Reshaping a nanobody against a DsrE-like protein

The binder covers a patch of a DsrE-like protein where helices, strand edges and connecting loops meet. This surface mixes nonpolar side chains with acidic ones and exposed backbone. The binder is a nanobody of 113 residues.

Target sequence: MKLLIRLHTPTEMASYEGCALALTLATFGHEVQLYLDAPVFGFLMQPNSRLQGMIQALELYDMPPAWLPDDVFSGWIAGMLPTDLATQLVLIPEEVNLQVFEQILTF

Starting nanobody: DVQLQASGGGSVQAGGSLRLSCVASQNISSIPQVGWYRQVPGSQRERVALINRDTTYYAGSVEGRFTISRDNAKNSIYLQMNNLKPEDSAVYYCRAYSYGIYWGQGTQVTVSS

Predicted structure:
Amino acid sequence: MKLLIRLHTPTEMASYEGCALALTLATFGHEVQLYLDAPVFGFLMQPNSRLQGMIQALELYDMPPAWLPDDVFSGWIAGMLPTDLATQLVLIPEEVNLQVFEQILTF
Amino acid sequence: DVQLQASGGGSVQAGGSLRLSCVASQNISSIPQVGWYRQVPGSQRERVALINRDTTYYAGSVEGRFTISRDNAKNSIYLQMNNLKPEDSAVYYCRAYSYGIYWGQGTQVTVSS
Repeated sequence: MKLLIRLHTPTEMASYEGCALALTLATFGHEVQLYLDAPVFGFLMQPNSRLQGMIQALELYDMPPAWLPDDVFSGWIAGMLPTDLATQLVLIPEEVNLQVFEQILTF
Repeated sequence: DVQLQASGGGSVQAGGSLRLSCVASQNISSIPQVGWYRQVPGSQRERVALINRDTTYYAGSVEGRFTISRDNAKNSIYLQMNNLKPEDSAVYYCRAYSYGIYWGQGTQVTVSS
């Protein structure tokens, strides 16, 4: 199954729940794409947040880099992050076809 | 959907050079992330070099010796490996992210002392 998990709610609990589900689904062999919307960027920038921990680990679990919105602000935020985080983030590709995802879950 | 074909591996003595190539089946100019990984049997795959949009990243063990590049006209990704050491011996894989993760088949690099 191919799934998109969008992190949007600006609480640590919601970010944690979304990341935990993404990891669980990937462990069972599902294709999981993370998308980090702007409201969660505070946790992305916060040292030792659960979100930082998940993003740093994506490659170890053979998960794709997480998407950020394709805008100037998101690019600037990504450019400020250390290598361990920056290598795990991409701006969402210009011609993404969301219909390839069987499920889209927002947290 | 991207198919990747890696080549350029081989045997070389320490201090030597090799250039790995990875040819993509489709235009790579819009692919946001491409890179080279390596794996020694019994170990996890290790990121060697990565192009993420306009920024390049290298593993500390290869920085200054390896150079990743892309040639969009040839749909190719390269890894120039200089001053090779025995610990660089591994199977090298190219990787692209485009709507999903795509791996090339490995190419063996063997560095003898």

Residues are numbered sequentially along each chain, with no antibody numbering scheme. All structures and binding effects here are predicted by computation, and none is an experimental finding. Each mutant carries one swap in the nanobody and is compared with the template, the best design up to that point.

What does Y to F at position 57 do, where the CDR2 tyrosine rests against the target's helical residues T83, A86 and T87? The mutant is expected to be a weaker binder. It has no reliable docked position. Only the hydroxyl is removed, and since that group makes no identified hydrogen bond to the target, the contacts leave the loss unexplained.

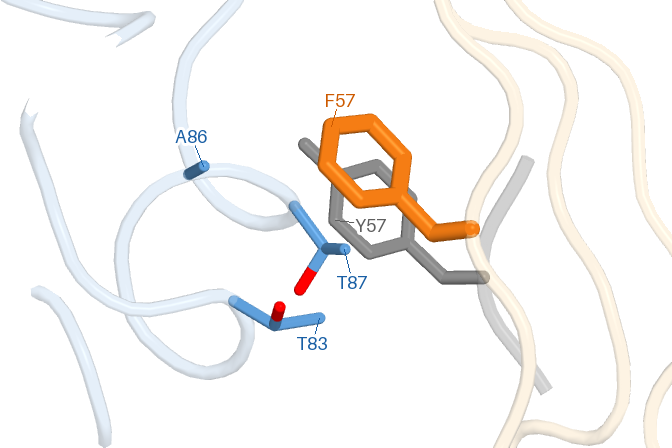
Y to F at position 57 near target T83, A86 and T87, with the old side chain gray, the new one orange and target residues blue. Each close-up shows one of several predicted models, with close polar atoms joined by dashes; the text follows the consensus of the predictions, so the two can differ.

What about Y to F at position 99 in CDR3, where tyrosine hydrogen-bonds to the backbone of target E95 and leans on V96? The predicted effect is positive, and F99 enters the template. The new ring only grazes V96 and cannot make the hydrogen bond. That bond appears dispensable, though the contacts do not show why the mutant gains.

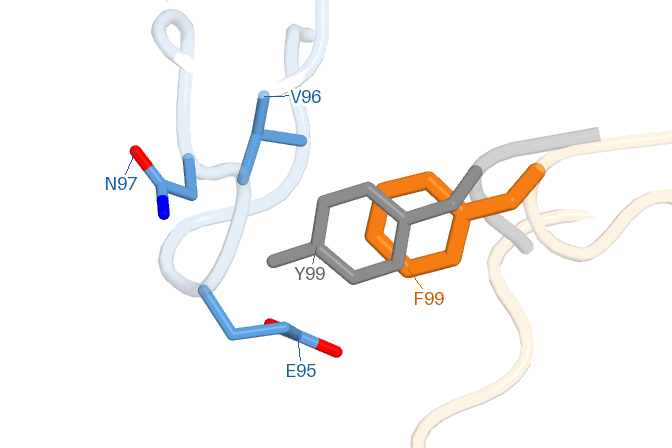
Y to F at position 99, with target E95, V96 and N97.

How does Y to F at position 97 fare, given that this CDR3 tyrosine hydrogen-bonds to target Q33 and W67 and lies against P64, P65 and V90? It is far inferior by the score. Its placement on the target becomes uncertain. The ring survives the swap, which suggests that the polar tip matters here.

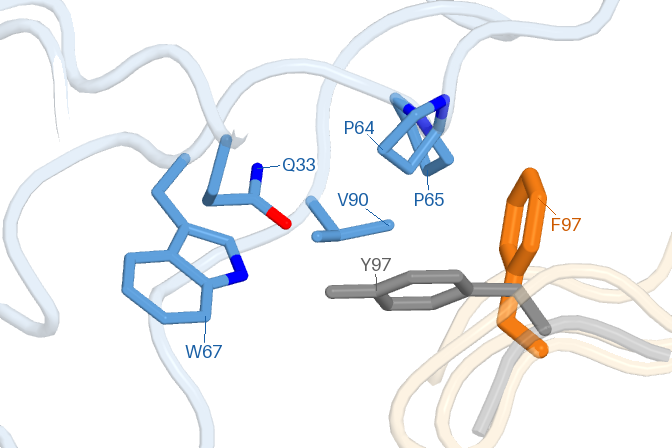
Y to F at position 97, laid onto the template's pose, with target Q33, P64, P65, W67 and V90.

With F99 in place, what comes of Y to F at position 57, whose ring still meets target T83, A86 and T87? The predicted effect is strongly negative. Again no dependable binding arrangement emerges, so the preference for tyrosine holds in both backgrounds.

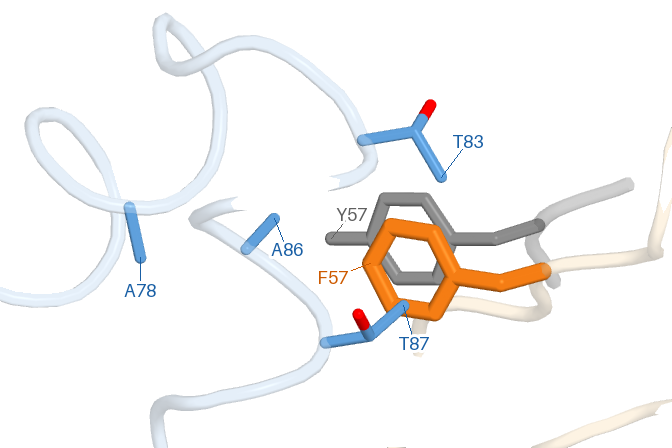
Y to F at position 57, with target A78, T83, A86 and T87.

What follows from Y to I at position 97, replacing the ring that touches target P64, P65 and V90 and bonds to Q33 and W67? A much weaker binder is expected. The complex is poorly defined, plausibly because isoleucine is shorter and its side chain cannot form hydrogen bonds.

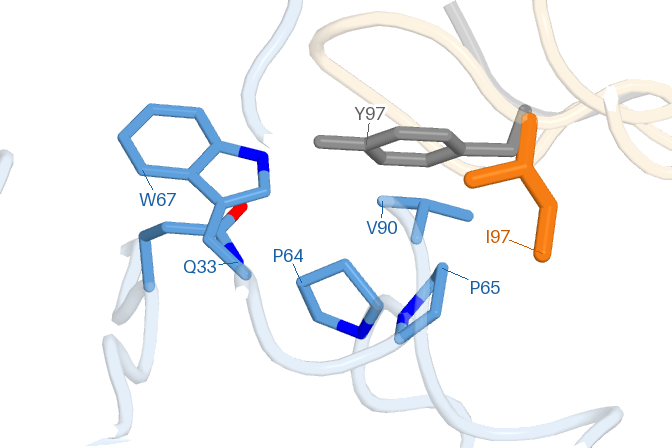
Y to I at position 97, laid onto the template's pose, with target Q33, P64, P65, W67 and V90.

Does I to V at position 101 matter, where the CDR3 isoleucine contacts the target's loop residues M63 and P64? The predicted effect is about neutral, and the template keeps I101. Valine holds on to P64 but loses M63, while the nanobody's W103 gains a hydrogen bond to target D62. These small changes may offset each other.

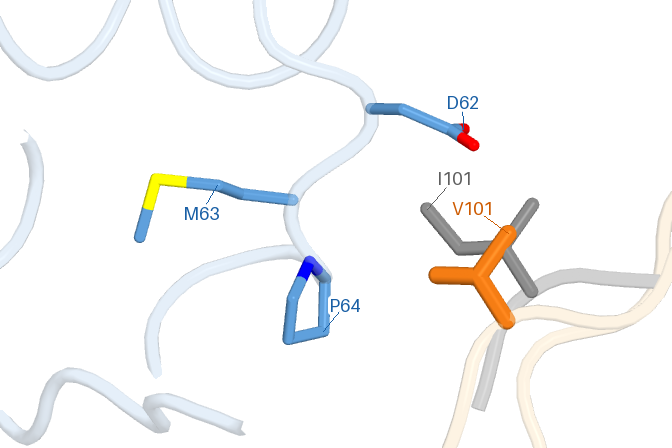
I to V at position 101, with target D62, M63 and P64.

Where does Y to L at position 97 lead, starting from the same tyrosine contacts with target Q33, P64, P65, W67 and V90? The mutant is markedly inferior by the score. It finds no convincing fit. Like phenylalanine and isoleucine, leucine offers only hydrocarbon, which seems insufficient at this site.

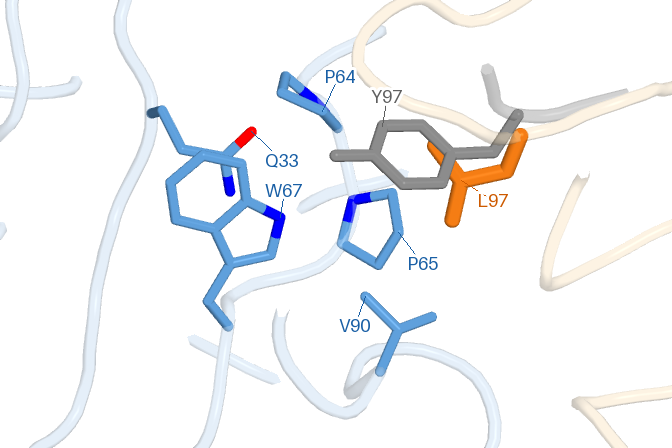
Y to L at position 97, laid onto the template's pose, with target Q33, P64, P65, W67 and V90.

What is the effect of R to Y at position 95, a CDR3 arginine that merely brushes target M63 and P65? The predicted effect is large and negative. The docking becomes unreliable, which such light contacts do not explain. Arginine may support the loop's shape or complement the acidic surface nearby.

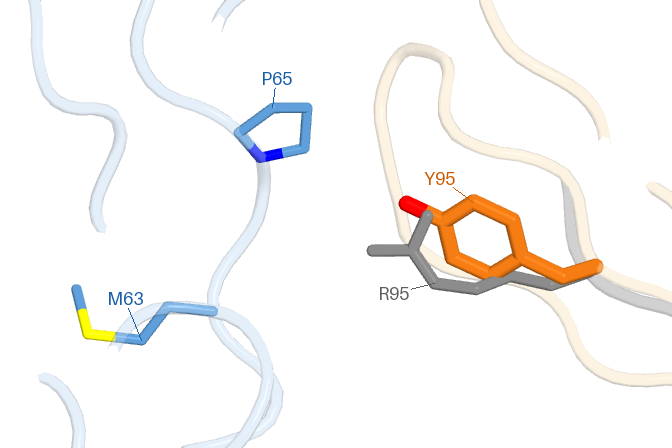
R to Y at position 95, laid onto the template's pose, with target M63 and P65.

How does the nanobody take Q to P at position 33, where its CDR1 glutamine hydrogen-bonds to the backbone of target T87 and touches V90? It is expected to bind far more weakly. No clear binding geometry remains. Proline removes the side-chain amide and constrains the backbone, and either could be responsible.

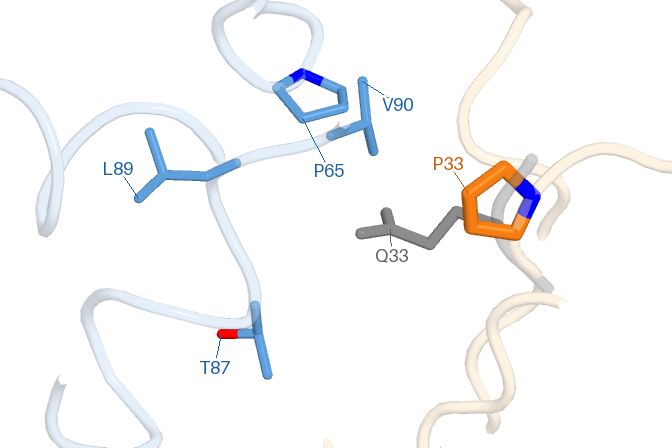
Q to P at position 33, laid onto the template's pose, with target P65, T87, L89 and V90.

What happens next door with P to V at position 32, where proline sits against target P93? This mutant is superior by the score, so V32 is carried forward. Valine contacts both V90 and P93, and the nanobody's W103 picks up a hydrogen bond to target D62. A branched nonpolar side chain probably covers this hydrophobic patch more fully.

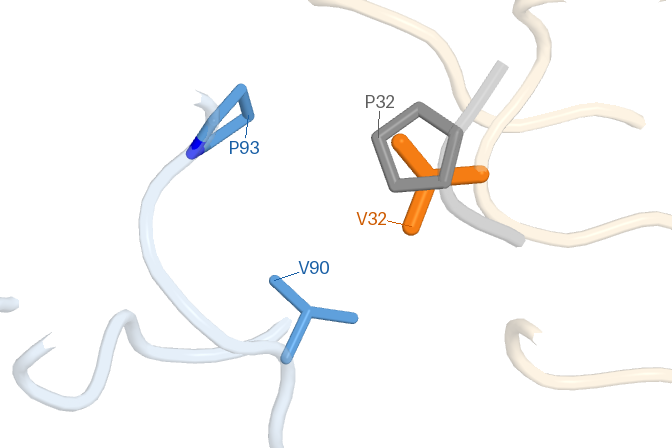
P to V at position 32, with target V90 and P93.

What does R to G at position 95 bring, now that the arginine only skims target M63? The mutant is expected to be a far weaker binder. Its position on the target is unresolved. Glycine and tyrosine differ greatly in size, so their shared result points to something particular to arginine, perhaps its charge.

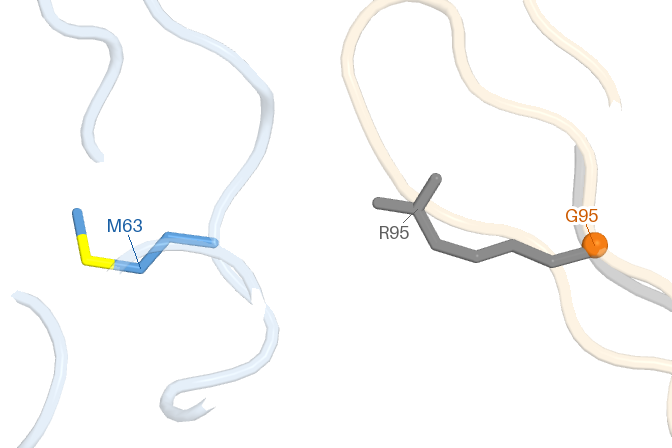
R to G at position 95, laid onto the template's pose, with target M63.

How about Y to L at position 57, exchanging the ring that covers target T83, A86 and T87? By the score, it is greatly inferior. No trustworthy complex is found. Taken with the phenylalanine mutants, this suggests that a purely nonpolar side chain cannot stand in for tyrosine here.

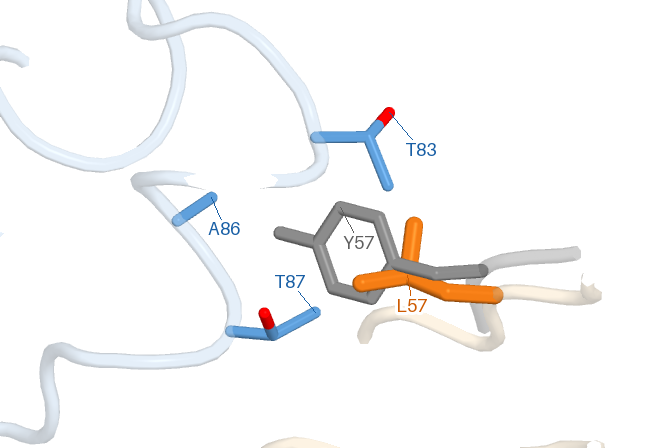
Y to L at position 57, with target T83, A86 and T87.

What results from F to D at position 99, where the ring has no consistent contact with the target in this template? The predicted effect is sharply negative. The mutant lacks a settled placement, and no lost contact accounts for that. A negative charge may be unwelcome near the target's acidic residues, or the loop may need an aromatic ring.

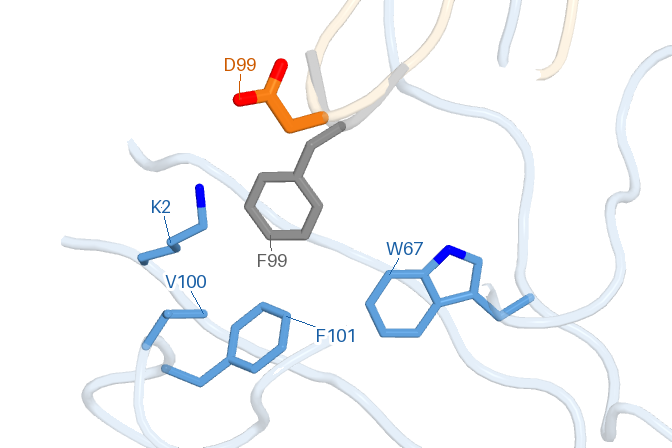
F to D at position 99, laid onto the template's pose, with target K2, W67, V100 and F101.

How does R to I at position 53 turn out, where the CDR2 arginine hydrogen-bonds to the backbone of target L91? Much weaker binding is expected. Isoleucine makes only glancing contact with L91. It probably lacks both the reach and the hydrogen-bond donors that this strand calls for.

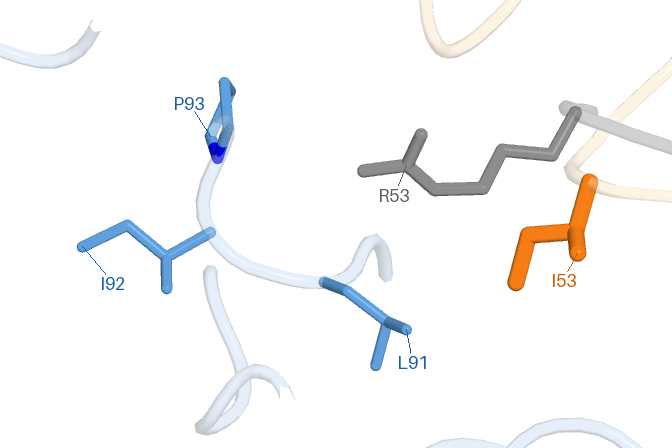
R to I at position 53, with target L91, I92 and P93.

With V32 present, what does R to Y at position 95 do to a residue that scarcely meets target M63? The predicted effect is heavily negative. The docking is again uncertain, so the apparent need for arginine persists after the change in CDR1.

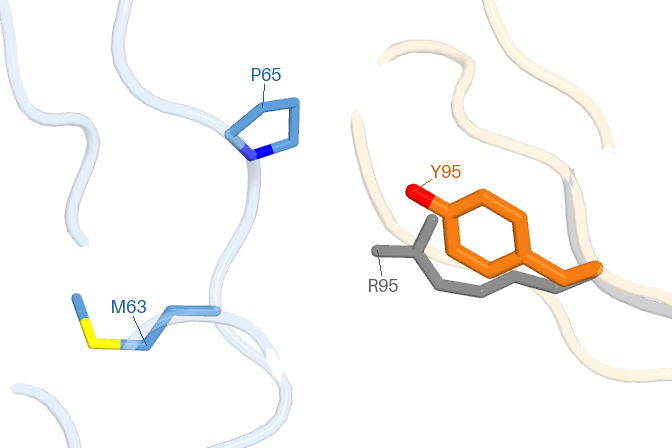
R to Y at position 95, laid onto the template's pose, with target M63 and P65.

What comes of N to A at position 52, whose CDR2 amide hydrogen-bonds to the backbone of target A86 and L89? The mutant ranks as far inferior by the score. It has no well-defined binding mode. A methyl group can make neither bond, and those bonds likely fix CDR2 where the target's helix gives way to a strand.

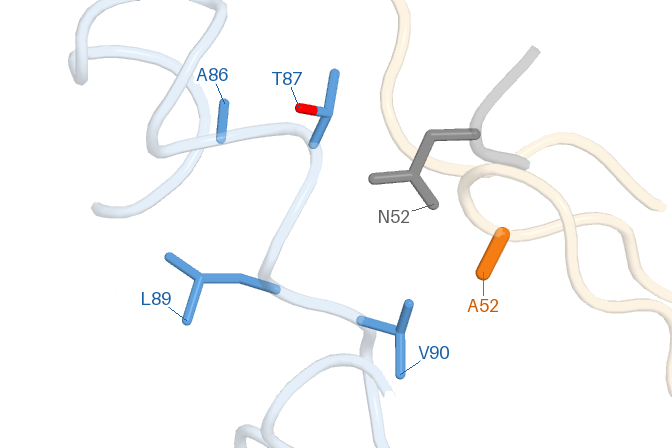
N to A at position 52, with target A86, T87, L89 and V90.

And Y to R at position 97, where tyrosine now lies against target P64 and P65 and hydrogen-bonds to W67? This mutant is expected to be a much stronger binder, and it becomes the template. Arginine keeps both proline contacts, packs against E59 and forms a salt bridge with it, and hydrogen-bonds to Q88 and the backbone of M63 and T87. The site seems to want a long side chain with a polar end, which tyrosine and arginine have and the nonpolar replacements lack.

The nanobody also shifts on the target. Its N52 and R53 gain contact with V90, and R53 forms a salt bridge with D70. Meanwhile its Q33 leaves V90 and its framework residue Y37 lets go of E59. Some of the predicted gain may come from this rearrangement.

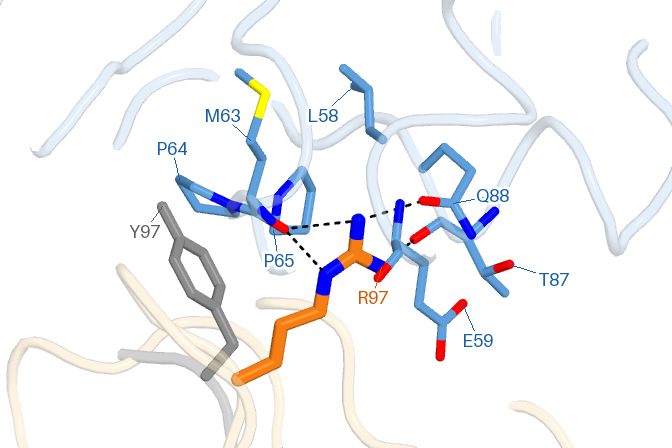
Y to R at position 97, with target L58, E59, M63, P64, P65, T87 and Q88.

In this pose, what does I to Y at position 101 do, with isoleucine touching target E59 and D62? The predicted effect is negative. Tyrosine keeps both contacts and adds a hydrogen bond to the backbone of E59, so the contacts alone do not explain the decline. Its bulk may be awkward at this spot.

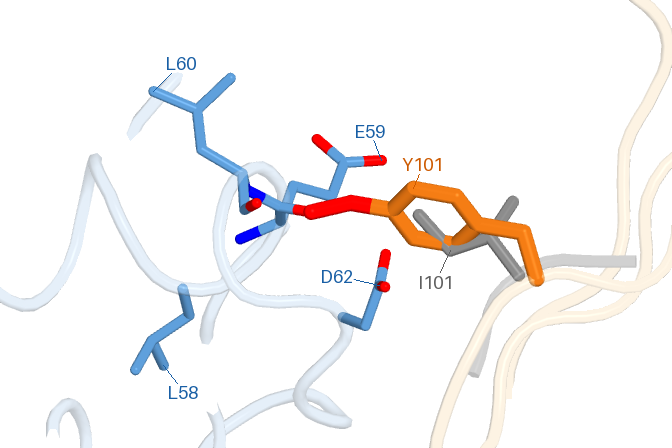
I to Y at position 101, with target L58, E59, L60 and D62.

What about I to S at position 101, replacing the same neighbor of target E59 and D62? The two designs are about level by the score, and I101 stays. Serine makes no lasting target contact, while the nanobody's R95 comes to rest against E59. As with valine, a smaller side chain seems to cost little.

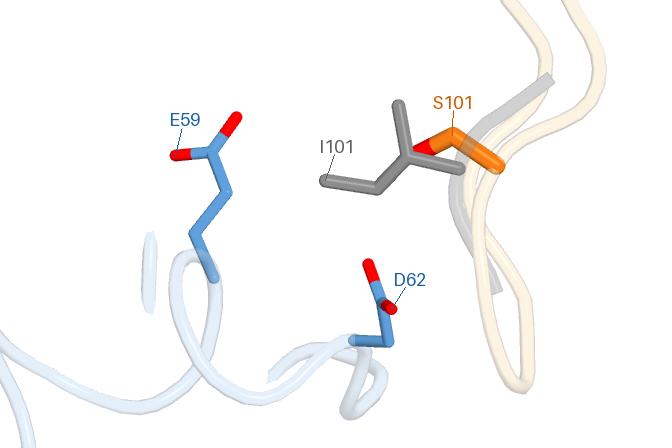
I to S at position 101, with target E59 and D62.

The best design overall combines Y to F at position 99, P to V at position 32 and Y to R at position 97. It is expected to be a much stronger binder than the start, and its interface is predicted with confidence. Here the nanobody's R95 forms a salt bridge with target E59, and its F99 nestles against target K2, E31, V32, Q33 and P64.

Final nanobody: DVQLQASGGGSVQAGGSLRLSCVASQNISSIVQVGWYRQVPGSQRERVALINRDTTYYAGSVEGRFTISRDNAKNSIYLQMNNLKPEDSAVYYCRARSFGIYWGQGTQVTVSS

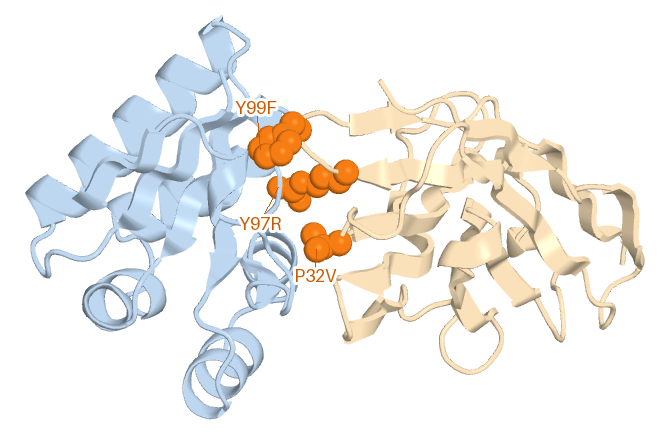
The final complex, with the target pale blue, the nanobody pale orange and side chains that differ from the start as orange spheres.

For this target, the predictions favor positive charge facing its acidic residues: nanobody R95 and R97 at E59, and R53 at D70. Framework R47 also pairs with target D84, though no mutant tests it. They favor hydrogen bonds from the nanobody's Q33, N52 and R53 to the target backbone between T87 and I92. For packing, they favor valine at position 32 on target V90, tyrosine at 57 on the helix carrying T83, A86 and T87, and phenylalanine at 99. Position 101 tolerates smaller side chains. The swaps to avoid, by these predictions, are purely nonpolar side chains at 52, 53, 57 or 97, proline at 33, aspartate at 99, tyrosine at 101 and loss of the arginine at 95.